A tryptophan, its broad ring offered from a helix, is the most distinctive residue of this site on a HigA2-like helix-turn-helix domain-containing protein from Oceanospirillaceae. A 66-residue minibinder meets the site with its third and fourth helices.

The target's sequence: MHFTSEPEDPGHAQYKVFSPMDLTAKAKLSVRWMKAISFAAAIRQQELSVQTMEILSVVTRLGSGTIGELVSNFSNIQVDILIGLIVRISAASTIRLDLTDNSISYSTRWEKYEPKTKVE

The starting binder: MKSFRERVEEIKRRAKSKEEYIDMLDEYLSEINPYVAYAFREMLRQEGGSEEALAIFIIAAEEYLN

Backbone model:
Amino acid sequence: MHFTSEPEDPGHAQYKVFSPMDLTAKAKLSVRWMKAISFAAAIRQQELSVQTMEILSVVTRLGSGTIGELVSNFSNIQVDILIGLIVRISAASTIRLDLTDNSISYSTRWEKYEPKTKVE
Amino acid sequence: MKSFRERVEEIKRRAKSKEEYIDMLDEYLSEINPYVAYAFREMLRQEGGSEEALAIFIIAAEEYLN
């Protein structure tokens, strides 16, 4: 007879452990989005307006692609800052990111997003 | 000052439907952290708002906000 006592409180400290929440697709998606927005949070005190406009110009020109393709257009900006700006731009509804299958990475796809009107 | 979890539990108690719970969460998250609110909307768009998905999102958001 081992530890048959299973004192773990079911709803609580365990659910705060990041790894166990990766057990289902739902847990993985939420965790991926938290990772993505952490890049934007890391630069929240930096305006980076010139860099933002440069990224927007490339987004407008390309229409869609991968984060890696976007990053390749900028050799003078640290990659983590670029990813943070891409997420910031996505949060402003200018582009849409796809994290359904993988964490944010160079292979993450983006597309220019235009909010749709109610009816055309 | 109430914690994130306490505020979410109040919203859950006051909401009269899952749809209202989602709306009230969106409003609350938007007030405290616009990026977390953005993540919430994207999770809903990609996976929907089952009770399990909502509960898991709250756990992830709580960890992020700490």
């Amino acid at each position: 007879m081992h530890f048959t006592s299973e004192p773990e409180d079911p709803g609580h400290a365990q659910y705060k452990v990041f790894s166990p929440m990766d057990l289902t697709a739902k847990a993985k998606l939420s965790v991926r989005w938290m990772k993505a927005i952490s890049f934007a949070a890391a630069i929240r005190q930096q305006e980076l307006s010139v860099q933002t406009m440069e990224i927007l110009s490339v987004v407008t020109r390309l229409g869609s692609g991968t984060i890696g393709e976007l990053v390749s257009n900028f050799s003078n900006i640290q990659v983590d800052i670029l990813i943070g700006l891409i997420v910031r731009i996505s949060a402003a509804s200018t582009i849409r990111l796809d994290l359904t299958d993988n964490s944010i990475s160079y292979s993450t796809r983006w597309e220019k997003y235009e909010p749709k009107t109610k009816v055309e | 000052m109430k914690s994130f979890r306490e505020r979410v539990e109040e919203i859950k108690r006051r909401a009269k439907s899952k749809e209202e719970y989602i709306d009230m969460l969106d409003e609350y998250l938007s007030e405290i952290n616009p990026y977390v609110a953005y993540a919430f909307r994207e999770m809903l768009r990609q996976e929907g708002g089952s009770e399990e998905a909502l509960a898991i999102f709250i756990i992830a958001a709580e960890e992020y906000l700490n």

Every structure and binding change here is computed, and none is measured. Each candidate is built on the best design so far, the incumbent, and compared with it. All substitutions are in the binder.

Does Q46→E tend to improve or spoil binding? It is predicted to spoil it. The third-helix glutamine rests against target L29 and hydrogen-bonds to the backbone of target L97, whereas the glutamate candidate cannot be placed reliably. Glutamate has a similar shape but adds a charge and gives up the amide's hydrogen-bond donor, which may be what this spot needs.

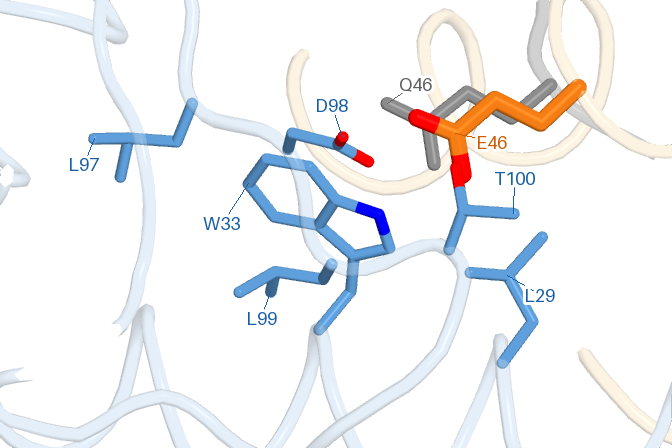
Q46→E near target L29, W33 and L97, with the old side chain gray, the new one orange and target residues blue. In every panel, a dashed line is a polar contact in that particular model; the description keeps to bonds found in a majority of the models.

Is A53→I likely to hurt the interaction? Yes, the predicted loss is large. This fourth-helix alanine lies against target K26, and with isoleucine the binding arrangement becomes uncertain. There is probably too little room for a branched side chain.

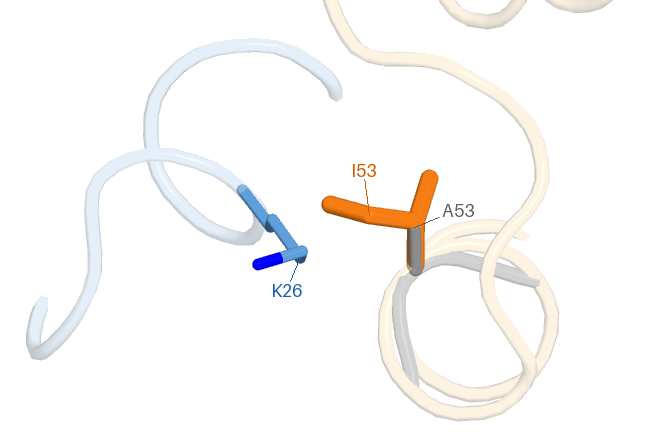
A53→I beside target K26, with the variant laid onto the earlier design's pose.

Does binding get worse or better with R45→Q? Much worse, by the prediction. The third-helix arginine leans on target R96, so removing a positive charge might seem helpful, yet no dependable complex emerges. Arginines can stack despite their like charges, and the shorter glutamine may lose that contact.

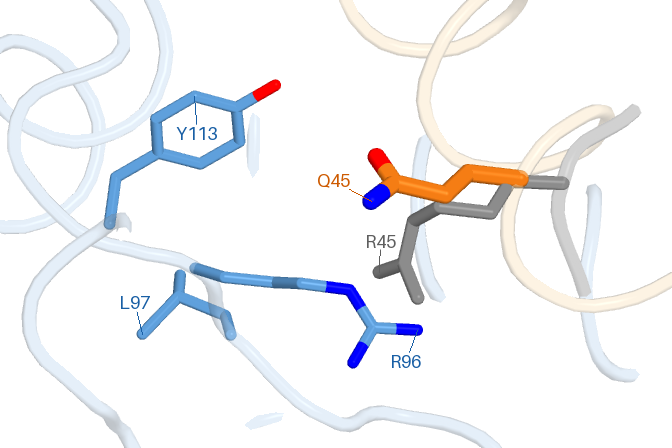
R45→Q near target R96, L97 and Y113.

Can we order Y38→W without worrying about binding? No, binding is expected to drop sharply. From the third helix, the tyrosine nestles among target W33, I37, S90 and A91 and hydrogen-bonds to S90. Tryptophan leaves the docking unresolved, perhaps because it is wider and lacks the hydroxyl.

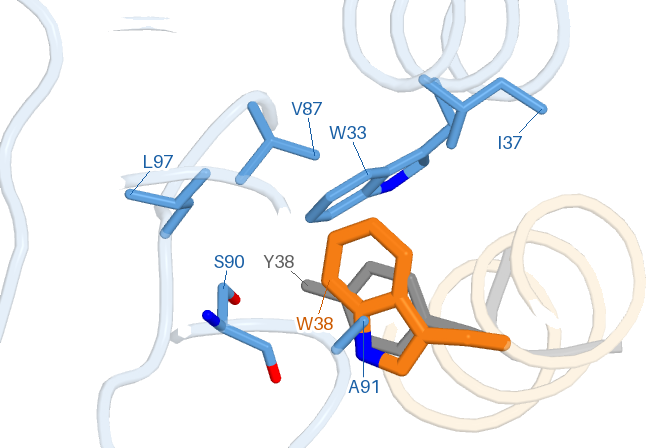
Y38→W among target W33, I37, S90 and A91.

Does E42→I improve matters or spoil them? The prediction is that it spoils them. The third-helix glutamate lies against target W33, which looks a natural partner for isoleucine, but the candidate finds no convincing fit. With target R96 nearby, a long, negatively charged side chain may suit this position better.

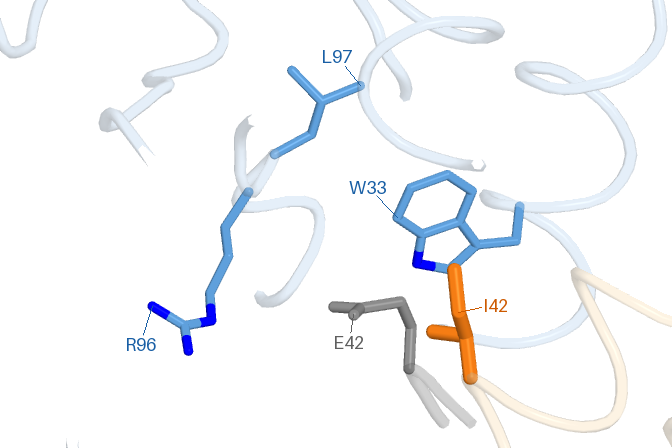
E42→I near target W33, R96 and L97.

Is M43→Y + Q46→E likely to hurt? Yes, predicted binding weakens. Binder M43, on the third helix, only grazes target L29 and S30, while Q46 supplies the backbone hydrogen bond, and after both changes the placement is unclear. Since Q46→E is a setback alone, this says little about the tyrosine.

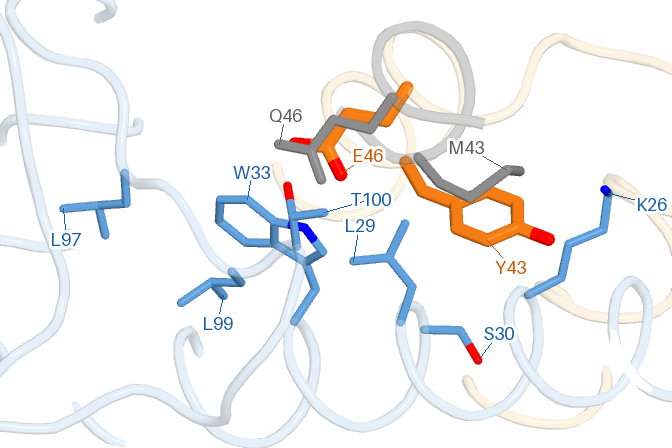
M43→Y + Q46→E near target L29, S30, W33 and L97.

Which way does binding go with F57→V? Steeply down, in the model. The fourth-helix phenylalanine touches target M34, a favorable pairing of aromatic ring and sulfur-bearing chain. The valine candidate has no trustworthy orientation, plausibly because valine falls short of the methionine and also suits helices poorly.

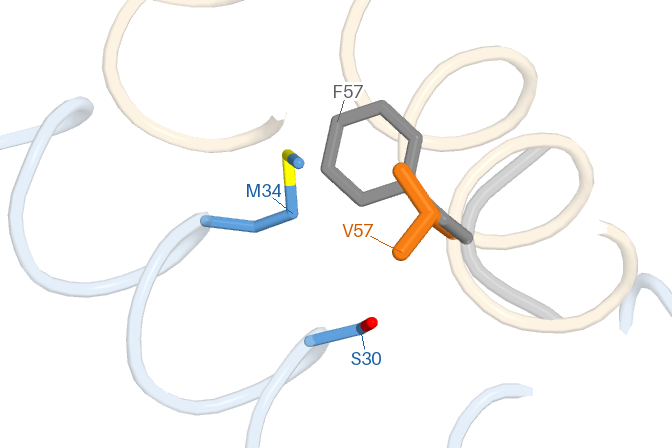
F57→V near target S30 and M34, with the variant laid onto the earlier design's pose.

Can we take I59→L + E63→L without losing binding? Yes, binding is predicted to improve, and this becomes the incumbent. Neither fourth-helix position touches the target consistently, before or after, and binder Q46 loses its contact with target L29. The contacts do not explain the gain. Leucine may steady the helix, but neither substitution can be credited alone.

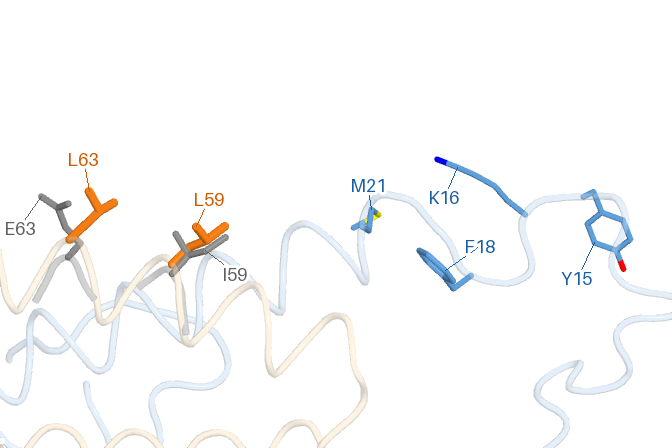
I59→L + E63→L, shown with target Y15, K16, F18 and M21.

Does Y35→P + E52→D help or harm? The computed result is severe harm. Binder Y35, early in the third helix, covers target I37, A40 and A91, and E52, on the fourth, touches target F18. The altered binder cannot be positioned with any certainty. Losing the ring is a plausible cause, although proline's rigid backbone or the shorter aspartate could contribute.

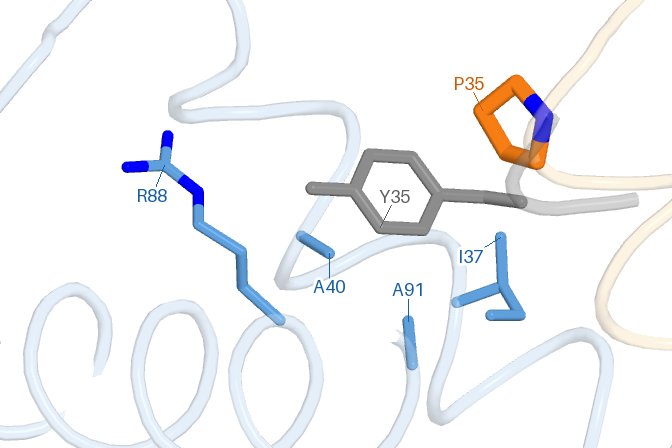
Y35→P near target I37, A40, R88 and A91.

Is Y35→D likely to hurt the interaction? Yes, predicted binding falls a long way. The tyrosine's contacts with target I37, A40 and A91 give way to an ill-defined complex. Like proline, aspartate is too small to cover this nonpolar patch, which suggests that the ring matters.

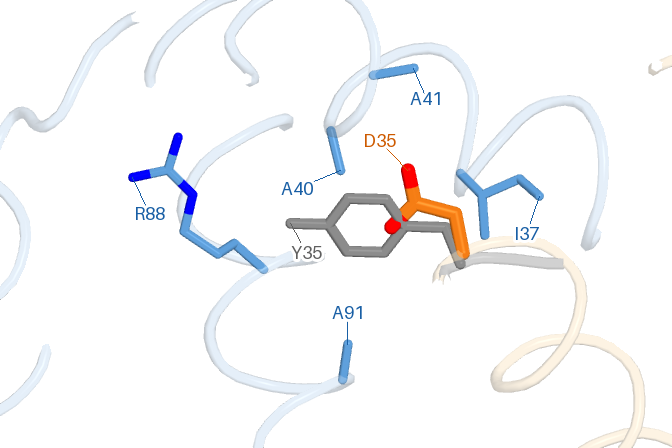
Y35→D near target I37, A40 and A91, with the variant laid onto the earlier design's pose.

Is binding worse or better with E47→T? Better, the model says, so the threonine is carried forward. In the incumbent, this third-helix glutamate touches target K26 and L29 and forms a salt bridge with K26. Threonine keeps both contacts without the bridge. Binder Q46 regains target L29 and hydrogen-bonds to W33, and binder M43 meets target S30 as A60 leaves it. A shorter side chain may let the helix settle more snugly, outweighing the lost charge pair.

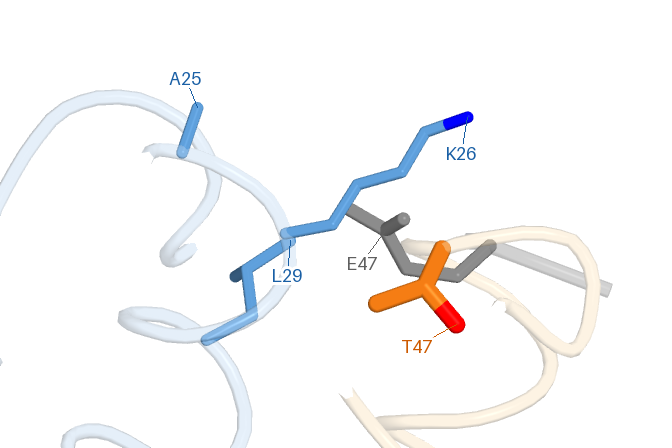
E47→T beside target A25, K26 and L29.

Can we order Q46→W safely? No, a large drop in binding is predicted. The glutamine now touches target L29, W33 and T100, with hydrogen bonds to W33 and the backbone of L97 and L99. With tryptophan, no clear arrangement remains. Taken with the glutamate result, this points to a need for a slim, neutral amide.

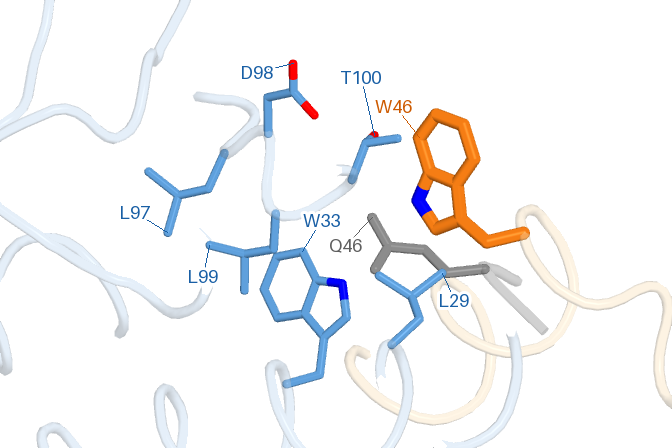
Q46→W among target L29, W33, L97, L99 and T100.

Does M43→Y alone tend to improve or spoil binding? It is predicted to improve it, giving a new incumbent. Methionine touches target S30, while tyrosine spans both L29 and S30, so the ring probably covers the target helix more fully. Binder Q46 gains a hydrogen bond to target T100, and binder I56 meets target K26. In exchange, binder A39 and Q46 stop resting on target W33, and Q46 loses its bond to L97. The earlier pairing with Q46→E may have masked a useful substitution.

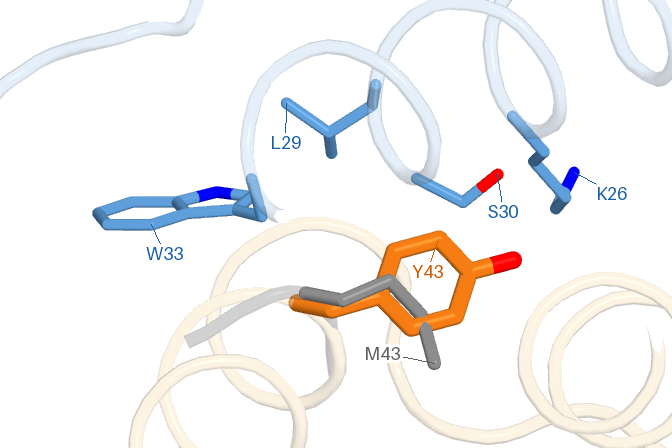
M43→Y near target K26, L29, S30 and W33.

Is Y35→D likely to hurt on this incumbent? Yes, the expected loss is again large. This time the contacts can be read: aspartate keeps target I37 but loses A40 and A91. That supports the idea that the patch needs a broad side chain.

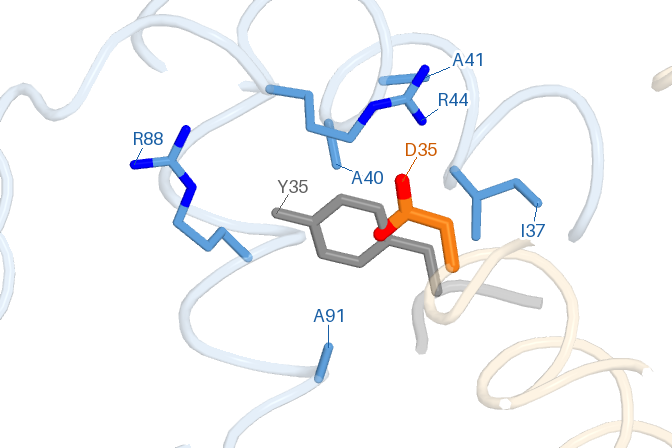
Y35→D near target I37, A40, R44 and A91.

Does binding get worse or better with F57→W + Y64→K? Far worse, as modelled. On the fourth helix, tryptophan keeps target M34 and adds S30, but lysine holds only M34 where tyrosine also reached I37 and S38. Binder A39 and Y43 pick up target W33 and K26 respectively, while binder Q46 loses target L29 and T100, and A60 loses M34. The lost tyrosine ring may be costly, or the tryptophan may push the binder askew, and the two effects cannot be separated.

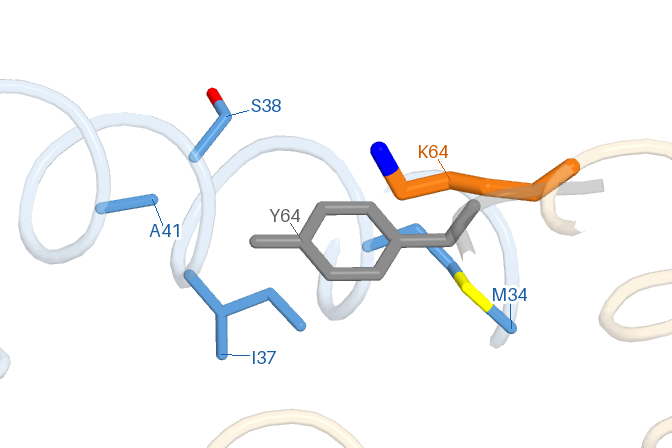
Y64→K near target M34, I37, S38 and A41.

Can we order N33→D without worrying about binding? Yes, predicted binding improves, and the candidate becomes the incumbent. The binder's loop asparagine has no lasting target contact, but aspartate forms a salt bridge with target R44. Binder Y35 also extends its contacts to target A41 and R44. The charge pair probably draws this edge of the interface closer.

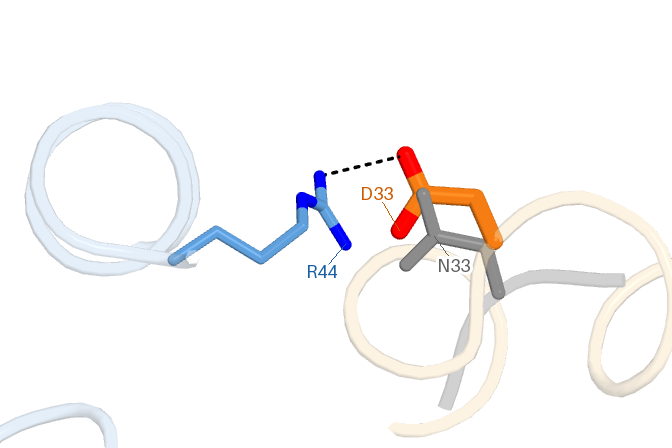
N33→D beside target R44.

That design is the best overall, carrying N33→D + M43→Y + E47→T + I59→L + E63→L. Its modelled interface is confident, and its predicted binding is far better than the starting binder's.

The final sequence: MKSFRERVEEIKRRAKSKEEYIDMLDEYLSEIDPYVAYAFREYLRQTGGSEEALAIFILAAELYLN

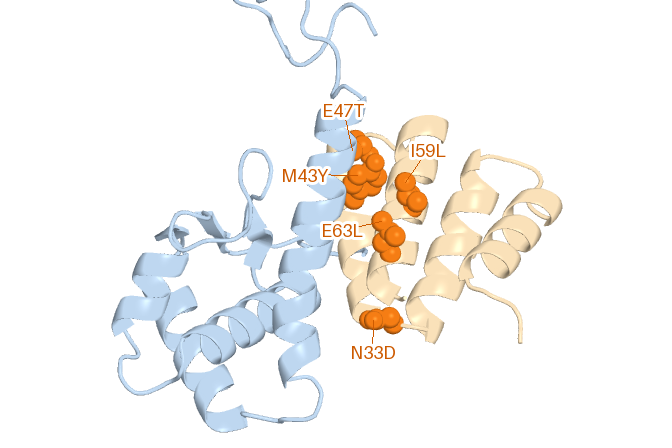
The whole final complex, with the target pale blue, the binder pale orange and side chains that differ from the start as orange spheres.

What, then, does this target want? The predictions favor aromatic side chains along its helical face: binder Y35 over target I37, A40 and A91, Y38 between W33 and S90, Y43 across L29 and S30, and F57 against M34. Binder Y64 beside that methionine also seems worth keeping, though it is never changed alone.

Among the binder's polar residues, the predictions favor neutral Q46 for hydrogen bonds to target W33 and T100, acidic D33 opposite target R44, and both E42 and R45 beside target R96, with which E42 forms a salt bridge in the final model. Near target K26, they favor a small A53 and a compact T47, with binder E52 supplying the salt bridge. The leucines at binder 59 and 63 are favored as a pair, for no evident reason at the interface.

The predictions argue against shrinking the rings at binder 35 and 57, adding bulk at 38, 46 or 53, putting a negative charge at 46 or a branched hydrophobic residue at 42, and removing R45 merely because it faces a like charge.